# Side-chain chemistry of a nanobody against a pyrin domain-containing protein

The site on this pyrin domain-containing protein from Durocryptodira poses a problem of mixed chemistry. Its largely helical surface sets nonpolar side chains among glutamates and lysines, whose charges are costly to bury without a partner.

Target sequence: MSRKTPTDVLLQGLEDLAEQDFKKFIHKLPEFVFDDKPSIPWSKLEKADRIDAARLLKEHYGQESAVAVAIKIFSTLNLNNSAVKLEQEKETGKKIQSDSDS

Starting nanobody (VHH): QVQLVESGGGLVQPGGSLRLSCAASGFTFSTYSMGWFRQDPGKEREFVAALSWLDGTTAYADSVKGRFTISRDNAKNTLYLQMNNPKPEDTAVYYCARVLYIGGYFDVGRAAYWGQGTQVTVSS

Modelled complex:
């Protein structure tokens, strides 16, 4: 039984986008500032496919924050169903800490 | 490991003010929504306030609206509850927790990662 990593979640979210929406997503990244980190420069993005974009987000922001950045950009672009899918995976994909460790 | 540590509780006079703090560690604080809850002995915890990581949306229990303000400082990994004009019925142990914020709405019923709490006592 396979486990979804944050990177798997991110890539699935990008793969589910229509090409027009993926292009909009890519064009938002150079404008996007998160947690005072500088944006990913356009020179790295201009020929990126969905696999490249997921990798660049992970490398630039870190695995967990890459998903958060994608959620913010999807929301900004009014890609609400795509945003909700990522929000659900982000919020429920992590195990809640249990006090009953045995 | 996710840790939340509440502080700033104490004795306060009605009509005064008090600010609670919640120091967070073990996770990327800036990407999670947070909430404040409170509990009297022998009763269930009740929701007080929540703050969305995504768009800054807040929610408050009716009993505290206009008097309490939730805020956060992501650079300090700290959540705050400013308690203005507290009343004796605000006496409780206050806890912070992570809450879910999905589709523009909080799900405070699935709050998690409870700290030890901080006692607030409002003199009568």
């Amino acid at each position: 039984m396979s486990r979804k990593t944050p990177t798997d979640v991110l890539l699935q979210g990008l793969e589910d986008l229509a090409e027009q929406d993926f292009k909009k997503f890519i064009h938002k990244l150079p404008e996007f500032v998160f947690d005072d980190k500088p944006s990913i420069p356009w020179s790295k993005l201009e020929k990126a496919d969905r696999i490249d974009a997921a990798r660049l987000l992970k490398e630039h922001y870190g695995q967990e924050s890459a998903v958060a950045v994608a959620i913010k950009i999807f929301s900004t672009l009014n890609l609400n169903n795509s945003a909700v899918k990522l929000e659900q995976e982000k919020e429920t994909g992590k195990k809640i800490q249990s006090d009953s460790d045995s | 490991q996710v840790q939340l540590v509440e502080s700033g509780g104490g004795l306060v006079q009605p009509g005064g003010s008090l600010r609670l703090s919640c120091a967070a560690s073990g996770f990327t604080f800036s990407t999670y929504s947070m909430g404040w809850f409170r509990q009297d002995p022998g009763k269930e915890r009740e929701f007080v306030a929540a703050l969305s990581w995504l768009d800054g949306t807040t929610a408050y229990a009716d009993s505290v609206k206009g008097r309490f303000t939730i805020s956060r400082d992501n650079a300090k990994n700290t959540l705050y509850l400013q308690m203005n004009n507290p009343k004796p019925e605000d006496t409780a142990v206050y806890y912070c927790a992570r809450v879910l914020y999905i589709g523009g709405y909080f799900d405070v019923g699935r709050a998690a990662y409870w700290g030890q709490g901080t006692q607030v006592t409002v003199s009568s």

Every structure and binding outcome here is computed, and none comes from measurement. Numbering is sequential along each chain and follows no antibody scheme. Each round mutates the binder and is compared with the reference, the best design so far.

## Round 1: Leu100Ile

Leu100 in CDR3 rests against target Glu91. Isoleucine is expected to help, and the variant becomes the reference. The contact partner is unchanged, so the gain may come from branching nearer the backbone, which could steady the loop.

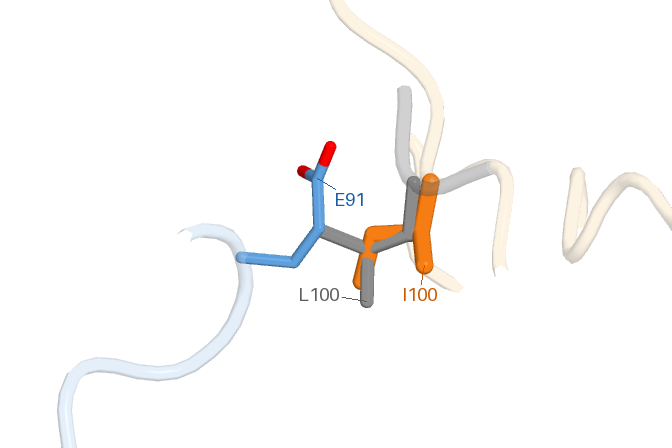
Leu100Ile beside target Glu91, with the old side chain gray, the new one orange and target residues blue. Each close-up shows one of several predicted models, with close polar atoms joined by dashes; the text counts only contacts that most of the models share.

## Round 2: Gly103Leu

The backbone of Gly103 in CDR3 hydrogen-bonds to target Glu87. The mutation is expected to hurt badly and is dropped. No reliable binding geometry emerges, perhaps because, in this sequence context, the loop cannot readily accommodate a side chain here.

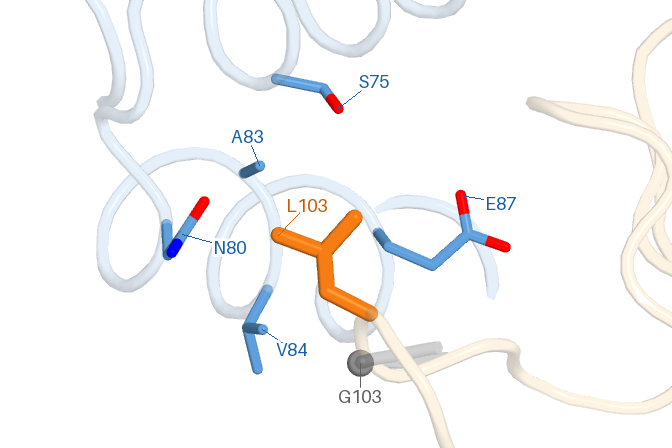
Gly103Leu near target Asn80, Val84 and Glu87.

## Round 3: Leu54Phe and Ala112Phe

Leu54 in CDR2 lies against target Ile71 and Lys72, while Ala112 in CDR3 makes no lasting contact. Together the mutations are expected to hurt, so the reference stands.

Phe54 adds target Ser75 and a backbone hydrogen bond to Lys72, Phe112 finds no steady partner, and binder Thr28 engages target Glu64 more fully. These contacts do not explain the setback.

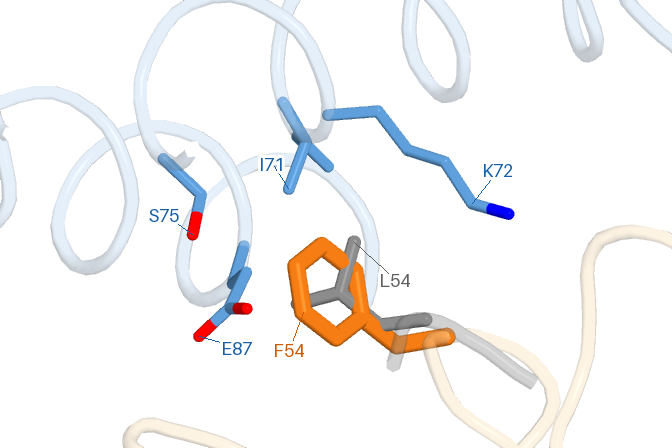
Leu54Phe with target Ile71, Lys72 and Ser75.

## Round 4: Thr28Tyr and Ile102Ser

Thr28 in CDR1 hydrogen-bonds to target Glu64, and Ile102 in CDR3 meets target Glu87, Gln88 and Glu91. This pair is expected to hurt greatly and is discarded. The binder cannot be placed with confidence. Tyrosine may be too long to preserve the hydrogen bond, or serine too small to cover the helix.

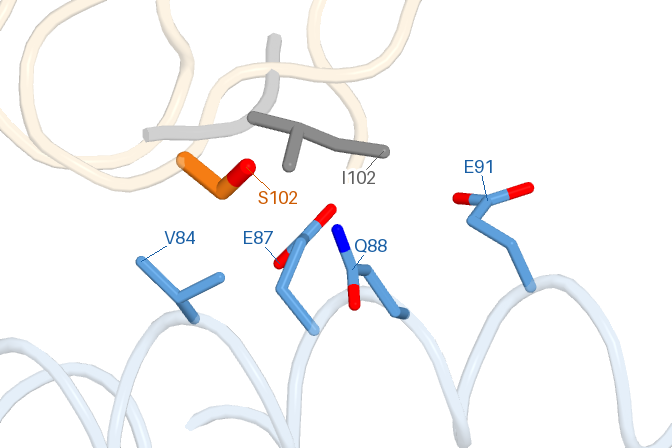
Ile102Ser facing target Val84, Glu87, Gln88 and Glu91.

## Round 5: Ser30Arg, Leu54Val and Ile102Leu

Ser30 in CDR1 hydrogen-bonds to target Asp35, Leu54 touches target Ile71 and Lys72, and Ile102 spans target Glu87, Gln88 and Glu91. The reference stays, as the combination is expected to hurt severely.

Arg30 forms a salt bridge with target Asp35, Val54 trades packing against target Lys72 for a backbone hydrogen bond, and Leu102 moves to target Val84. Binder Arg98 gains a salt bridge to target Glu91, but binder Tyr32 and Gly103 lose their hydrogen bonds. The new ion pairs apparently fail to repay the rearrangement.

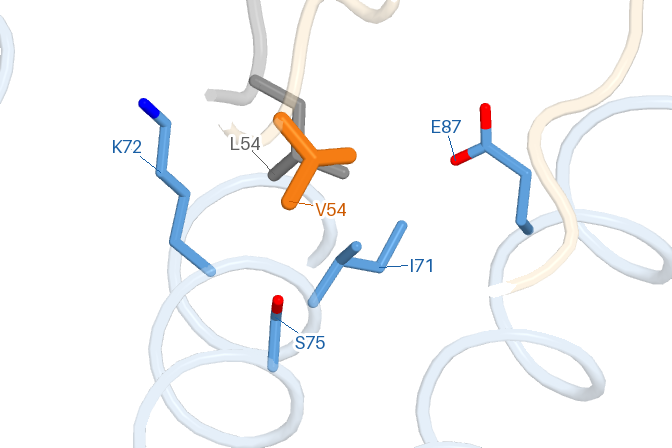
Leu54Val beside target Ile71 and Lys72.

## Round 6: Thr28Ile, Tyr32Glu and Leu54Trp

Thr28 and Tyr32 in CDR1 both hydrogen-bond to target Glu64, while Leu54 covers target Ile71 and Lys72. These mutations are expected to hurt heavily, and none is kept. The binding mode becomes uncertain. A plausible cause is removing both hydroxyls while placing a negative charge beside the target glutamate.

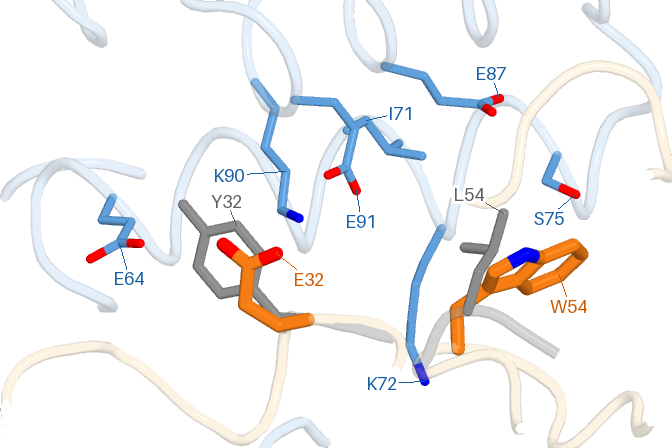
Leu54Trp and Tyr32Glu overlaid on the reference pose, near target Glu64, Ile71 and Lys72.

## Round 7: Tyr32Phe and Trp53Phe

Tyr32 touches and hydrogen-bonds to target Glu64, and Trp53 in CDR2 sits against target Ala68, Ile71, Lys72 and Lys90. The change is expected to hurt substantially and is set aside.

Phe32 touches target Glu64 and Lys94 but lacks the hydrogen bond. Phe53 loses target Lys90 while gaining a backbone hydrogen bond to Lys72. The tyrosine hydroxyl, the larger indole ring or both probably matter.

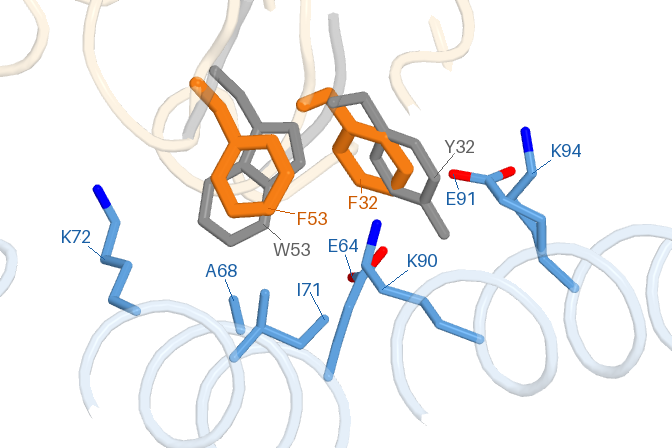
Trp53Phe and Tyr32Phe among target Glu64, Ala68, Lys72 and Lys90.

## Round 8: Ser30Gly, Leu54Gln and Arg110Met

Ser30 bonds to target Asp35, Leu54 contacts target Ile71 and Lys72, and Arg110 in CDR3 grazes target Thr92. Expected to hurt sharply, the set is rejected. No dependable complex is predicted, possibly because glycine loosens CDR1 or glutamine suits the nonpolar patch poorly.

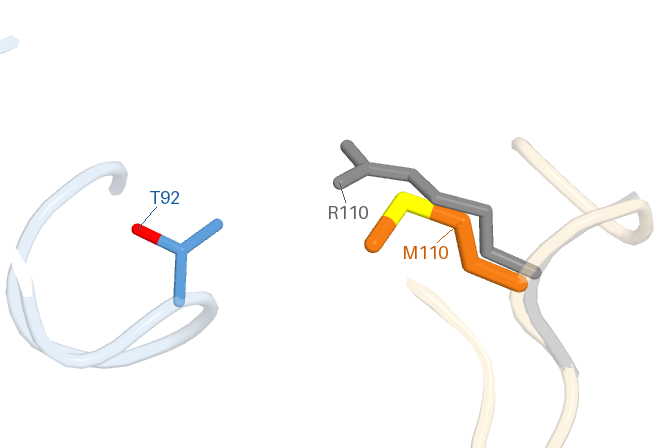
Arg110Met superimposed on the reference pose, beside target Thr92.

## Round 9: Ile100Leu, Ile102Val and Ala112Ser

Ile100 touches target Glu91, Ile102 meets target Glu87, Gln88 and Glu91, and Ala112 has no stable partner. The three are expected to hurt considerably, leaving the reference in place.

Leu100 keeps its contact, Val102 exchanges target Glu91 for Val84, Ser112 stays unengaged, and binder Trp53 loses target Lys90. Undoing round 1 likely accounts for part of the loss.

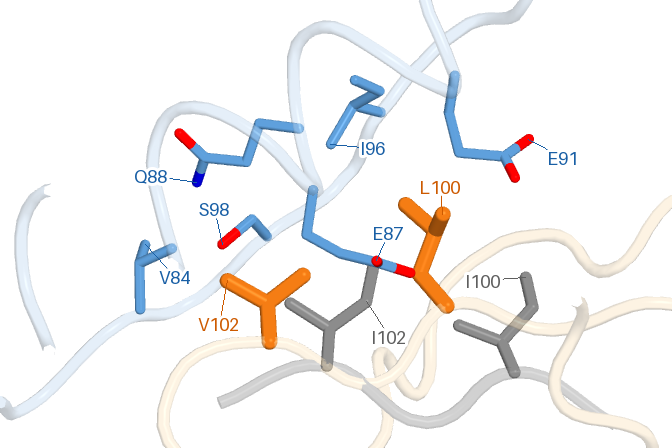
Ile102Val and Ile100Leu with target Val84, Glu87, Gln88 and Glu91.

## Round 10: Thr31Val

Thr31 in CDR1 nestles against target Phe34 and Ala68, and its backbone hydrogen-bonds to target Lys90. Valine is expected to make little difference and is not adopted. It preserves these contacts and also leans on that lysine, suggesting that the threonine hydroxyl is dispensable.

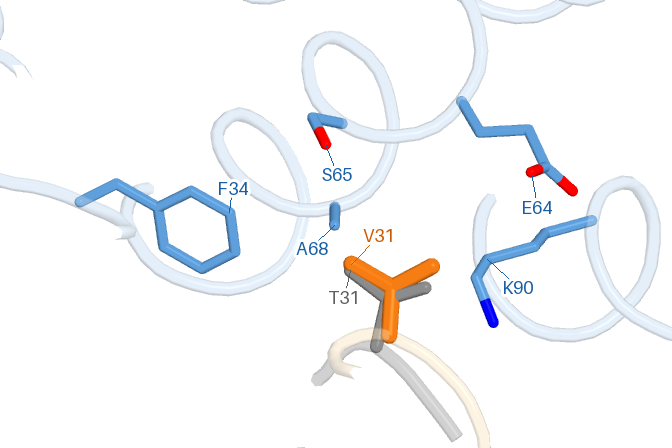
Thr31Val near target Phe34, Ala68 and Lys90.

## Round 11: Thr28Asn, Ser30Val and Trp53Gln

Thr28 and Ser30 hydrogen-bond to target Glu64 and Asp35, respectively, and Trp53 covers target Ala68, Ile71, Lys72 and Lys90. Replacing them is expected to hurt badly, so the reference holds. The binder finds no convincing placement. Loss of the broad indole surface is a likely contributor, although its effect is not isolated.

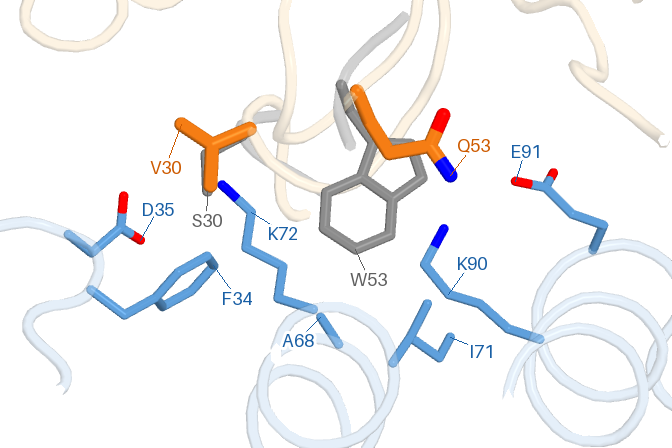
Trp53Gln and Ser30Val laid onto the reference pose, with target Asp35, Ala68 and Ile71.

## Round 12: Thr31Val, Leu54Phe and Gly103Leu

Thr31 contacts target Phe34, Ala68 and Lys90, Leu54 meets target Ile71 and Lys72, and the Gly103 backbone bonds to target Glu87. This combination is expected to help and becomes the reference.

The pose shifts. Val31 adds target Glu64, Phe54 adds target Ser75 and a backbone hydrogen bond to Lys72, and Leu103 reaches target Val84. Binder Trp53 leaves target Lys90 and hydrogen-bonds to Glu87, while binder Thr28 engages target Glu64 more fully. Binder Ser30 and Ile102 release target Asp35 and Glu87, respectively.

Alone, Thr31Val is predicted to be neutral and Gly103Leu very harmful, so the mutations appear to cooperate. The shifted pose may make room for leucine.

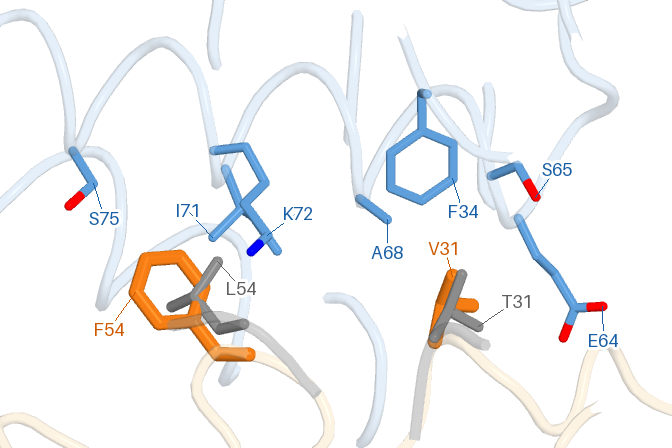
Thr31Val and Leu54Phe with target Phe34, Glu64, Ile71 and Ser75.

## Round 13: Val31Lys, Arg98Tyr and Tyr113Thr

Val31 fits against target Phe34, Glu64 and Ala68. In CDR3, Arg98 forms a salt bridge with target Glu91, which binder Tyr113 only brushes. The mutations are expected to hurt severely and are dropped. Docking becomes unreliable, plausibly because lysine crowds a partly nonpolar spot and tyrosine cannot replace the ion pair.

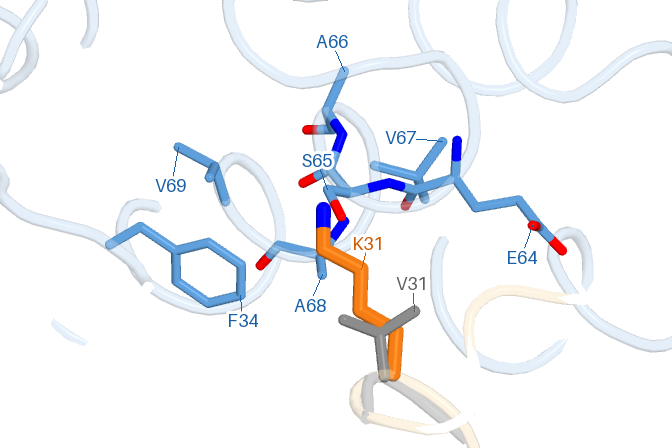
Val31Lys overlaid on the reference pose, near target Phe34, Glu64 and Ala68.

## Round 14: Ile102Thr and Ala112Phe

Ile102 now rests on target Val84 and Gln88, and Ala112 skims target Glu91. The pair is expected to help and is carried forward as the reference.

Thr102 contacts target Val84 and Glu87, while Phe112 lies across target Glu91 and Thr92. Threonine may suit the partly charged surroundings, and the shifted pose may offer phenylalanine a surface it lacks in round 3. Neither mutation can be credited alone.

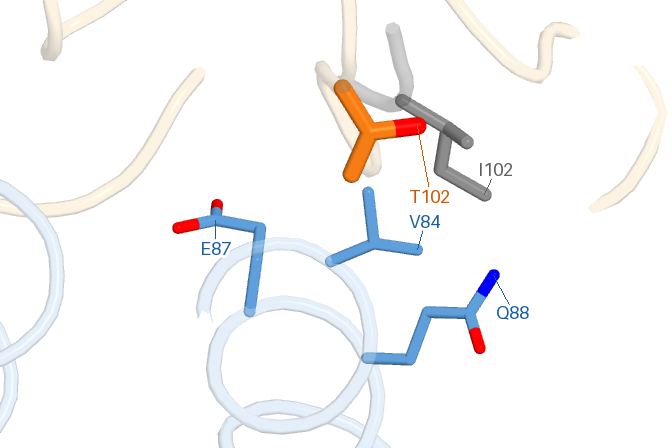
Ile102Thr beside target Val84, Glu87 and Gln88.

## Round 15: Tyr32Gly, Tyr101Asp and Phe112Asn

Tyr32 hydrogen-bonds to target Glu64 and also touches Lys90 and Glu91. Tyr101 in CDR3 grazes target Glu87, and Phe112 covers target Glu91 and Thr92. Removing these rings is expected to hurt greatly, and the reference is retained. No trustworthy pose remains, probably reflecting lost packing and an added negative charge near target glutamates.

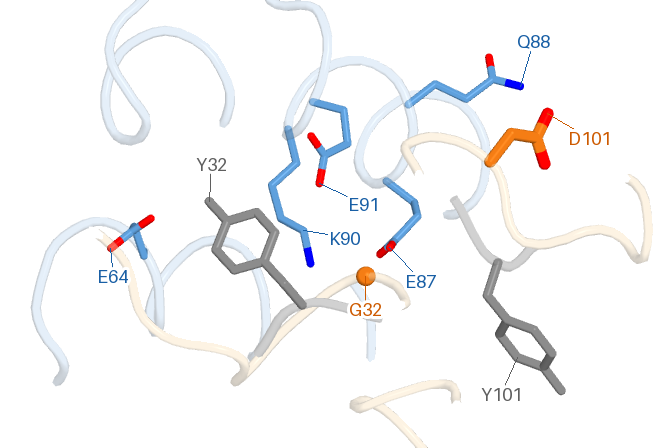
Tyr32Gly and Tyr101Asp placed on the reference pose, with target Glu64, Glu87 and Glu91.

## Round 16: Ile100Trp

Ile100 sits against target Gln88 and Glu91. Tryptophan is expected to hurt markedly and is not kept. It retains both partners and hydrogen-bonds to the backbone of target Gln88, but binder Arg98 loses packing against target Glu91, and binder Phe112 loses target Thr92. The bulky ring may displace its neighbors.

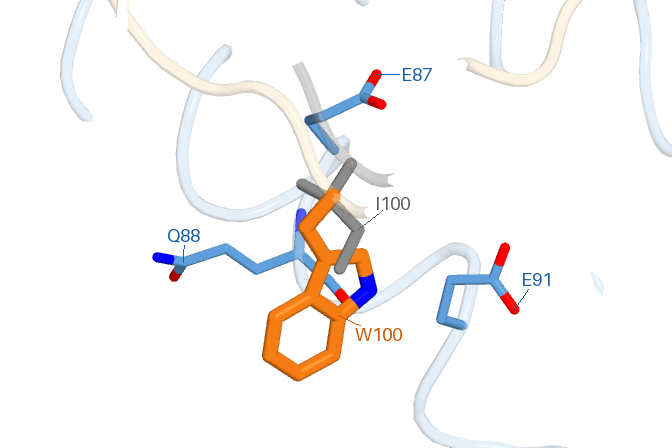
Ile100Trp facing target Glu87, Gln88 and Glu91.

## Round 17: Val31Phe, Tyr101Trp and Phe112His

Val31 meets target Phe34, Glu64 and Ala68, Tyr101 lightly contacts target Glu87, and Phe112 rests on target Glu91 and Thr92. This set is expected to hurt heavily and is discarded. The model settles on no clear complex. Phenylalanine may overfill a space that accepts threonine or valine, though the other mutations could contribute.

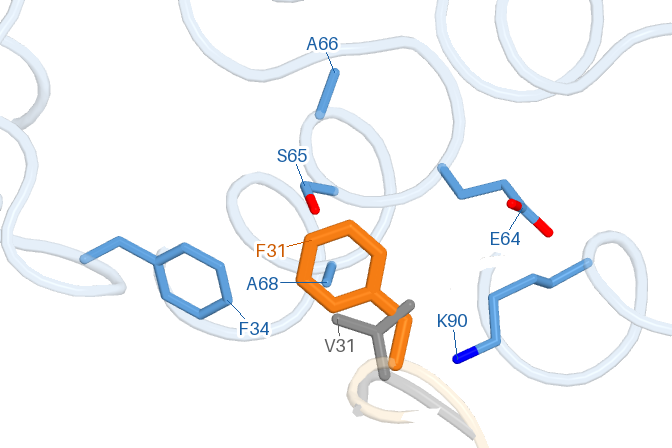
Val31Phe superimposed on the reference pose, near target Phe34, Glu64 and Ala68.

## What the predictions favor

The best design comes from round 14 and carries Thr31Val, Leu54Phe, Leu100Ile, Ile102Thr, Gly103Leu and Ala112Phe. It is predicted to be far better than the starting nanobody, with a confidently modelled interface.

Final sequence: QVQLVESGGGLVQPGGSLRLSCAASGFTFSVYSMGWFRQDPGKEREFVAALSWFDGTTAYADSVKGRFTISRDNAKNTLYLQMNNPKPEDTAVYYCARVIYTLGYFDVGRAFYWGQGTQVTVSS

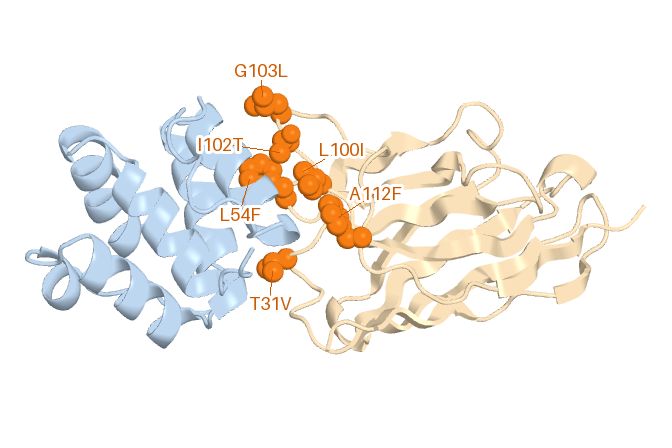
The whole final complex, with the target pale blue, the binder pale orange and the mutated side chains as orange spheres.

The predictions favor polar partners for the target's glutamates: the hydroxyls of binder Thr28 and Tyr32 for Glu64, binder Trp53 for Glu87, and the charge of binder Arg98 for Glu91. Aromatic Trp53 and Phe54 in CDR2 cover the target helix from Ala68 to Ser75. Compact, beta-branched side chains suit binder positions 31, 100 and 102. Nonpolar binder Leu103 extends the interface to target Asn80 and Val84, and binder Phe112 to target Glu91 and Thr92.

The predictions disfavor tryptophan at binder position 100, along with combinations that enlarge position 31, replace Tyr32 or Trp53, or put acidic side chains near the target's glutamates. Added contacts alone are a poor guide. Binder Phe54, Leu103 and Phe112 each appear in both losing and winning variants, so they are favored only with suitable accompanying residues.